Engineer: The target is an SCP2 sterol-binding domain-containing protein from Oceanospirillaceae: MSQDISVQRIFAKLAERFNAENASGLEAVFQFALEDADSFYIDVREQQFSANWGEHKDPDITLLLSEATLAEVVSGELDGMSAFLKGQLRAEGNLMLATRLGKLFR

The starting antibody Fv is: VH: EVQLVESGGGLVQPGGSLRLSCAASGYTFRFLYQNWVRQAPGKGLEWVGWIRFRSGAATYAADFKRRFTFSLDTSKSTAYLQMNSLRAEDTAVYYCAKFPFLTPRDGEDDYVWGQGTLVTVSS VL: DIQMTQSPSSLSASVGDRVTITCSASQDIGFFLNWYQQKPGKAPKVLIYFADILESGVPSRFSGSGSGTDFTLTISSLQPEDFATYYCQQVAVPPYTFGQGTKVEIK

This is the structural model for those sequences.
């Protein structure tokens, strides 16, 4: 039972809320290193995305956060930049990508 | 306290090779990048690239990726810069540096630079 | 690559003067900009990170401002030990490019 039901719900929410129009011109791999659940990554390109369990070999950005913080950012309840400044979200890599996350998922 | 010490600089002929070392002490290894920055005499700072201690994955500024290779020995807390096919314009002081994760956290907020090691490429 | 342009390239000022150095990015970098001080023969020392956060132990006469593409380093009352070269660096997107530097000389 290594898969977290809450993360599976996040995958379903991502699929439901993905906004292809807001992904125009974006090609990036977002690695999510969750503090309290299994890690996963999403690959956004050609205005589509895939969600994949595990760690990508060369992500454009790695995000360290809790499940709860991820849910708030994806829902738009918490701005990604605000989460970053408050220490709820830590990041390495292309840090400009952290601010795009909420817009990609309405 | 985090400290970085570069070594391996010296005089080398054009076309030659040199390996620089960056020994680290006092590090936590979580999410650690080892950056390399150089400065030609009388010139500004230039980012060469970085290597992630966690994965060994490396990113290079475009001008360096064919001739320069980063590597790690995590058991010695040491990063290496292998420089090949050296040119006169590679003459510089080479620094290794730690840039923290961009959120203030205990022990991870300090910016650390080594003292630098001089590489001179001359006939 | 994001180009960072500092202005001026050099300046002369007297002890007690307010000194202002600017840095412009070729594209939006948010607040992901650092300022460094470098004295001759020494490694750079960070003064300010994230545009406006003062590094521990740095005198309060140093301050930073800006976001997006335009950033400013200010020394409110120049001191003799502030004679140095100052660099900005964007840390938003690799390669983490530097400005060309600003040399501050005391009259």
């Amino acid at each position: 039972m290594s898969q977290d039901i809450s993360v599976q719900r996040i995958f379903a929410k991502l699929a439901e809320r993905f906004n292809a129009e807001n992904a125009s011109g974006l090609e990036a791999v977002f690695q999510f290193a969750l503090e309290d659940a299994d890690s996963f990554y999403i690959d956004v390109r050609e205005q589509q995305f895939s969600a994949n369990w595990g760690e990508h070999k060369d992500p454009d950005i790695t995000l360290l956060l809790s499940e709860a913080t991820l849910a708030e950012v994806v829902s738009g309840e918490l701005d990604g930049m605000s989460a970053f400044l408050k220490g709820q979200l830590r990041a390495e890599g292309n840090l400009m990508l952290a601010t795009r996350l909420g817009k990609l998922f309405r | 306290e985090v400290q970085l010490v570069e070594s391996g600089g010296g005089l080398v002929q054009p076309g030659g090779s040199l390996r620089l070392s960056c020994a680290a002490s006092g590090y936590t290894f979580r999410f650690l990048y080892q950056n390399w920055v150089r400065q030609a005499p009388g010139k500004g700072l230039e980012w060469v690239g970085w290597i992630r201690f966690r994965s060994g994955a490396a990113t290079y500024a475009a001008d360096f990726k064919r001739r320069f290779t980063f590597s790690l020995d995590t058991s010695k807390s040491t990063a290496y810069l292998q420089m090949n096919s050296l040119r006169a314009e590679d003459t510089a002081v080479y620094y290794c540096a730690k840039f923290p994760f961009l959120t203030p956290r205990d022990g991870e907020d300090d910016y650390v630079w080594g003292q630098g090691t001089l590489v001179t490429v001359s006939s | 690559d994001i180009q960072m342009t500092q202005s001026p390239s050099s300046l002369s000022a007297s002890v007690g003067d307010r000194v202002t150095i600017t840095c412009s990015a070729s594209q939006d970098i948010g607040f992901f900009l650092n300022w460094y001080q470098q004295k001759p023969g020494k490694a750079p020392k960070v003064l300010i990170y994230f545009a406006d956060i003062l590094e521990s132990g740095v005198p309060s006469r140093f301050s930073g401002s800006g976001s997006g593409t335009d950033f400013t380093l200010t020394i409110s009352s120049l001191q003799p030990e502030d004679f140095a070269t100052y660099y900005c660096q964007q840390v938003a997107v690799p390669p983490y490019t530097f400005g060309q530097g600003t040399k501050v000389e005391i009259k």

Where do they meet?

Analyst: All structures and binding effects here are inferred by computation, not observed. Numbering is sequential along each chain; antibody residues carry VH or VL, and the rest are the target's. VH meets the strand from Arg90 to Glu92 and reaches Phe84. VL covers the Gly93–Asn94 loop and the helical residues Met81, Phe84, Leu95 and Met96.

Engineer: VH Phe101 lies against Arg90, Ala91 and Glu92, and VH Leu102 against Phe84. What do VH F101L and L102S do?

Analyst: The pair ranks far better and becomes the baseline. The new leucine only grazes Phe84, Ala91 and Leu95, while the serine meets Arg90. Smaller side chains may let the loop settle more comfortably, though neither change can be credited alone.

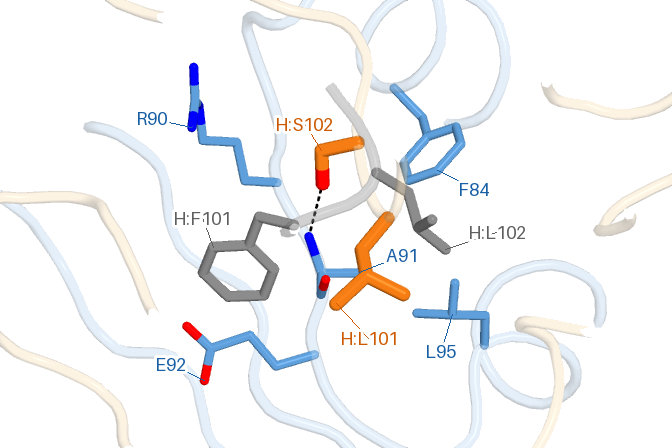
VH F101L and L102S near Phe84, Arg90, Glu92 and Leu95, with old side chains gray, new ones orange and target residues blue. These views use one predicted model apiece and draw its polar contacts as dashes; the text follows the consensus of the predictions, so the two can differ.

Engineer: Now VH Ser102 touches Arg90, and VL Phe31 touches Met81 and Leu85. How about VH S102I with VL F31Y?

Analyst: That ranks worse, so the baseline stays. Isoleucine still reaches Arg90, but tyrosine merely brushes Met81 and Phe84, and VH Thr103 loses its hydrogen bonds to the Phe84 and Leu85 backbone. Either extra bulk in the loop or a hydroxyl on a hydrophobic patch could be responsible.

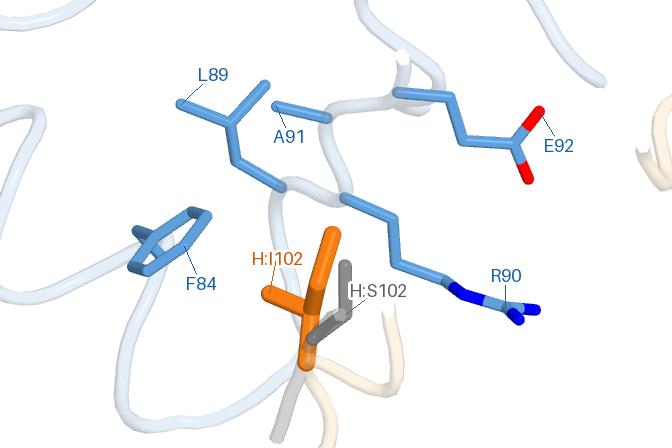
VH S102I with target Phe84 and Leu89 through Glu92.

Engineer: The next round pairs VH P104D with VL P94S. The VH proline has no steady partner, while the VL proline rests on Gly93 and Asn94.

Analyst: These changes are predicted to destabilize the complex greatly and are dropped. Aspartate forms a salt bridge with Arg90, but VH Asp109 loses its own, and serine hardly reaches Gly93. The design seems to trade one bridge for another while giving up loop packing.

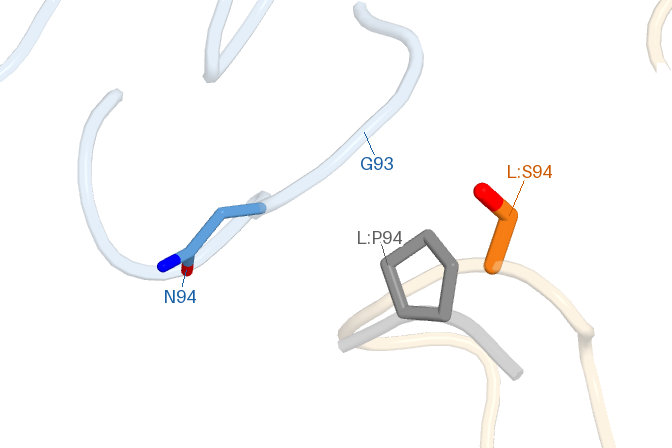
VL P94S beside target Gly93 and Asn94.

Engineer: What about VH D109W, replacing the aspartate that bridges to Arg90?

Analyst: It ranks better and is carried forward. The tryptophan finds no lasting target contact, although VH Trp50 gains one with Gly93. The contacts don't clearly explain the gain, but this salt bridge appears dispensable.

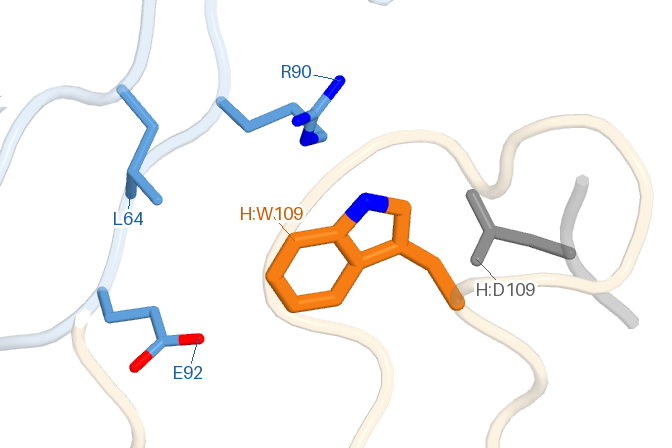
VH D109W with target Leu64, Arg90 and Glu92.

Engineer: VL Val93 contacts Asn94 and Met96, and VL Pro94 contacts Gly93 and Asn94. What happens with VL V93W and P94M?

Analyst: Together they are predicted to stabilize the complex, and both join the baseline. Tryptophan spans Asn94, Met96 and Leu97, while methionine keeps Gly93 and hydrogen-bonds through its backbone to Asn94. VL Ala92 adds a backbone bond with Met96, and VH Leu101 and VL Val91 close against Leu95. Wider hydrophobic coverage may help, as may the backbone NH that proline lacks.

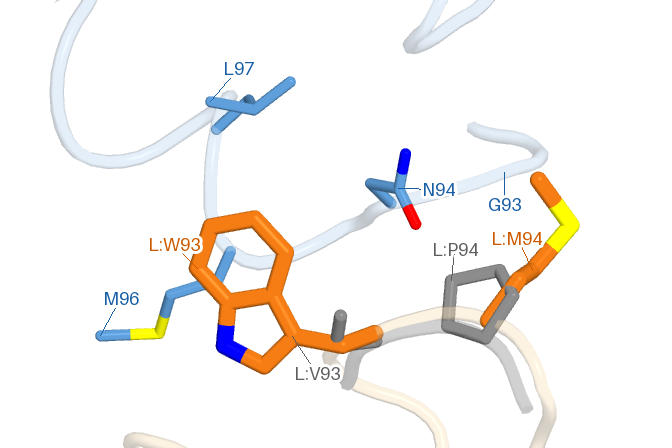
VL V93W and P94M with target Gly93, Asn94, Met96 and Leu97.

Engineer: And VH F99N with T103Y? The phenylalanine has no regular target contact; the threonine touches Leu85 and hydrogen-bonds to its backbone.

Analyst: This round ranks worse and is discarded. Asparagine finds no partner either. Tyrosine lies against Phe84 and Leu85 without threonine's bond. Despite new contacts elsewhere, the bond from VH Ser102 to Ala91 and the salt bridge from VH Arg105 to Glu35 disappear, suggesting a disturbed polar network.

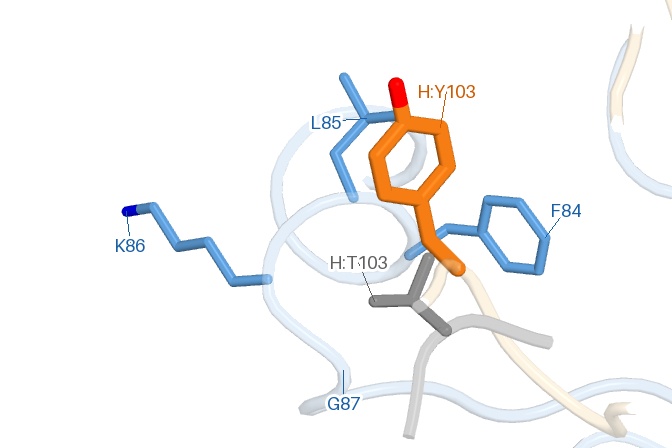
VH T103Y beside target Phe84 through Gly87.

Engineer: VH Tyr33 leans on Glu92, and VH Pro104 still has no steady partner. How do VH Y33R and P104V fare?

Analyst: They are predicted to destabilize the complex, so neither stays. Arginine makes a salt bridge with Glu92 and bonds to the Pro59 backbone, and valine meets Gly87. However, the pose shifts, and VH Ser102 loses its Ala91 bond and VH Thr103 its Leu85 packing, which may outweigh those gains.

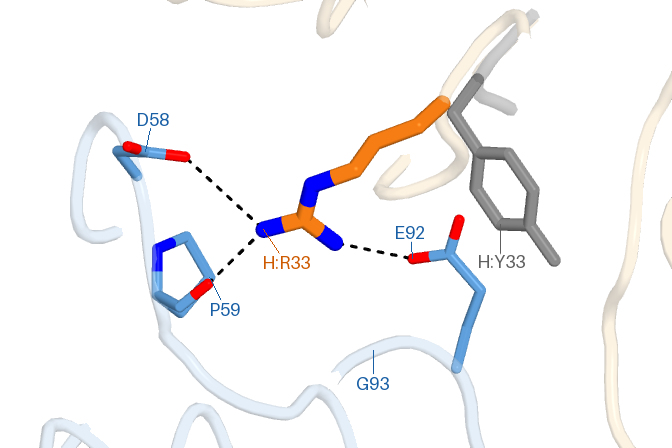
VH Y33R near target Pro59 and Glu92, with the old binder laid onto the new pose.

Engineer: What if that tyrosine against Glu92 becomes leucine, VH Y33L?

Analyst: The ranking is about level, and the baseline holds. Leucine keeps the Glu92 contact, though VH Trp50 loses its own. An aromatic ring seems unnecessary here.

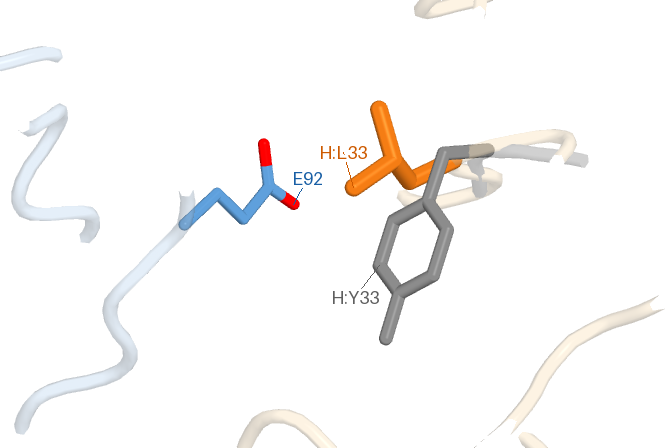
VH Y33L next to target Glu92.

Engineer: Suppose VH Y33R comes with T103Y, changing the residues that touch Glu92 and bond to Leu85, respectively.

Analyst: The combination ranks worse and is set aside. Arginine pairs with Glu92, and tyrosine again covers Phe84 and Leu85 without the hydrogen bond. VH Arg105 loses Glu35, and VL Phe31 loses Leu85. The recurring losses cast suspicion on the bulky tyrosine, but don't isolate it.

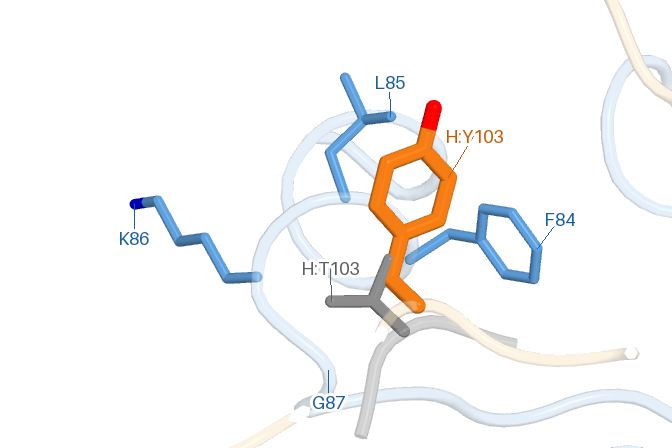
VH T103Y with target Phe84, Leu85, Lys86 and Gly87.

Engineer: How about VH Y33R with VL G30N? The tyrosine sits against Glu92, and the glycine only skims Met96.

Analyst: Predicted stability is essentially unchanged, so the baseline remains. Arginine bridges to Glu92, asparagine makes fuller contact with Met96, and VH Arg52 gains a hydrogen bond to Thr62. Taking polar groups out of water may cost as much as these contacts return.

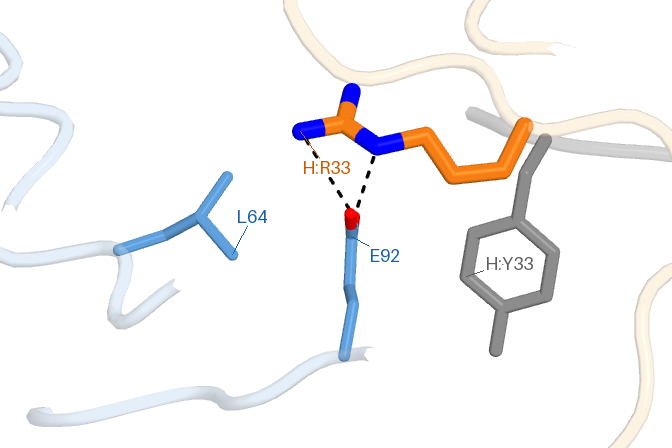
VH Y33R with target Leu64 and Glu92.

Engineer: VH Leu101 rests against Leu95, and VL Gly30 is still at the edge of Met96. What comes of VH L101I and VL G30I?

Analyst: They rank worse and aren't kept. VL Ile30 meets Met96, but VH Ile101 contacts Glu92 instead of Leu95. VL Val91 also loses Leu95, and VH Thr103 swaps its backbone partner from Leu85 to Phe84. Poorer burial of Leu95 is a plausible cause.

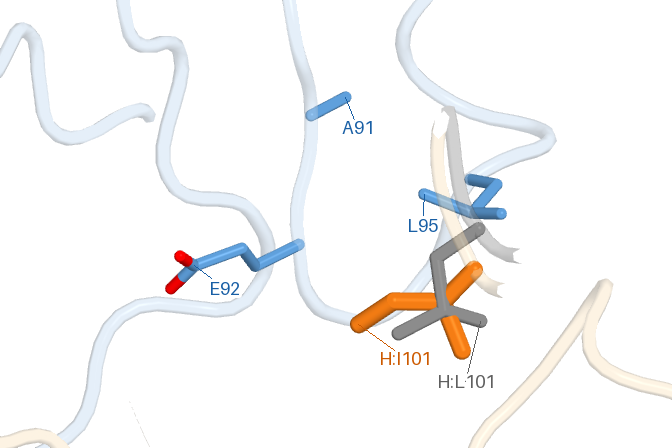
VH L101I among target Ala91, Glu92 and Leu95.

Engineer: Take VL I29V and Y96W. The isoleucine brushes Met96, and the tyrosine hydrogen-bonds to the Gly93 backbone.

Analyst: That design ranks far worse, leaving the baseline in place. Valine brushes Met96 much as before, but tryptophan loses the bond and scarcely touches Gly93. VH Leu101 also leaves Leu95, and VH Ser102 loses its Ala91 bond. The tryptophan is the likelier cause, being larger and lacking the hydroxyl, though it isn't tested alone.

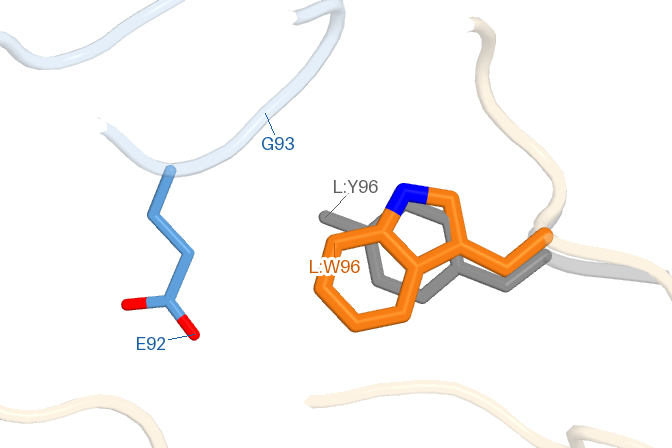
VL Y96W beside target Glu92 and Gly93.

Engineer: What about VL G30W with F32I? The glycine grazes Met96, while the phenylalanine nestles against Phe84, Leu95 and Met96.

Analyst: They are predicted to destabilize the complex severely, and both are dropped. Tryptophan reaches Met81, Met96 and Thr99, but isoleucine retains only Leu95. New contact nearby probably cannot replace a ring spanning this hydrophobic patch, although the tryptophan's bulk could also hurt.

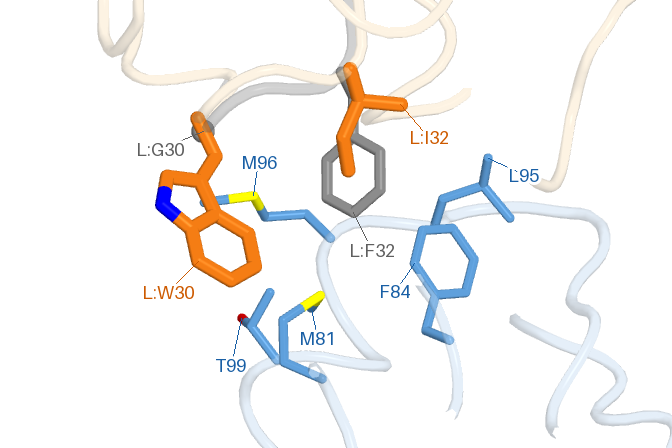
VL F32I and G30W with target Met81, Phe84, Leu95, Met96 and Thr99.

Engineer: VH Ala57 has no consistent target contact. What does VH A57V do?

Analyst: It ranks about the same and isn't adopted. Valine makes only glancing contact with His56, Lys57 and Pro59, presumably too little to matter.

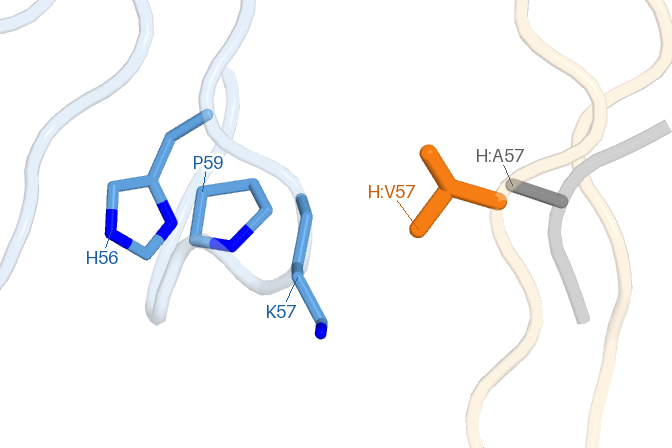
VH A57V near target His56, Lys57 and Pro59.

Engineer: And VH Y33R by itself, replacing the ring against Glu92?

Analyst: Alone it ranks worse, so tyrosine stays. The Glu92 salt bridge forms, but VH Thr103 loses its Leu85 bond and VL Val91 its Leu95 contact. Accommodating arginine may unsettle other parts of the interface. The level result alongside VL G30N suggests that asparagine offsets the cost there.

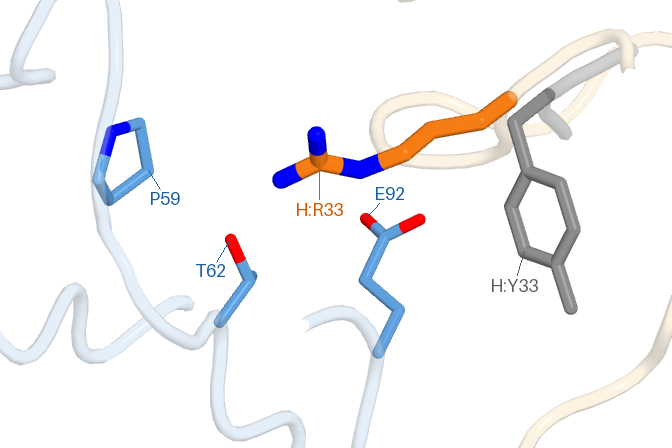
VH Y33R near target Pro59, Thr62 and Glu92, with the old binder laid onto the new pose.

Engineer: Which design comes out best overall?

Analyst: The one carrying VH F101L, L102S and D109W with VL V93W and P94M. It ranks far better than the start, and its interface is predicted with confidence: VH: EVQLVESGGGLVQPGGSLRLSCAASGYTFRFLYQNWVRQAPGKGLEWVGWIRFRSGAATYAADFKRRFTFSLDTSKSTAYLQMNSLRAEDTAVYYCAKFPLSTPRDGEWDYVWGQGTLVTVSS VL: DIQMTQSPSSLSASVGDRVTITCSASQDIGFFLNWYQQKPGKAPKVLIYFADILESGVPSRFSGSGSGTDFTLTISSLQPEDFATYYCQQVAWMPYTFGQGTKVEIK

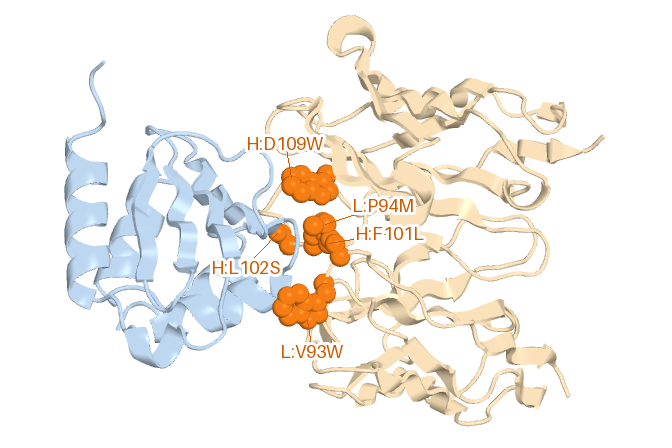
The final complex, target pale blue and binder pale orange, with side chains that differ from the start as orange spheres.

Engineer: So what does this target want from a binder?

Analyst: The predictions favor hydrophobic cover for its helices. That means aromatic VL Phe31 and VL Phe32 around Phe84, VH Leu101 and VL Val91 against Leu95, and VL Trp93 across Met96 and Leu97. They also favor hydrogen bonds to the target's backbone, from small hydroxyl side chains at VH Ser102 and VH Thr103, from VL Tyr96, and from the main chain of VL Ala92. VL Met94 adds a bond from its own backbone to Asn94.

Salt bridges accompany these contacts in the model, with VH arginines meeting Glu35, Glu55 and Glu92, and VH Glu108 meeting Arg90. Yet designs introducing a charged side chain never rank better, and VH position 109 prefers tryptophan to aspartate. VH position 33 accepts tyrosine or leucine more readily than arginine. Though the evidence comes from paired changes, the predictions argue against enlarging VH Ser102 or VH Thr103, replacing VL Phe32 or VL Tyr96, or gaining contacts at the price of uncovering Leu95.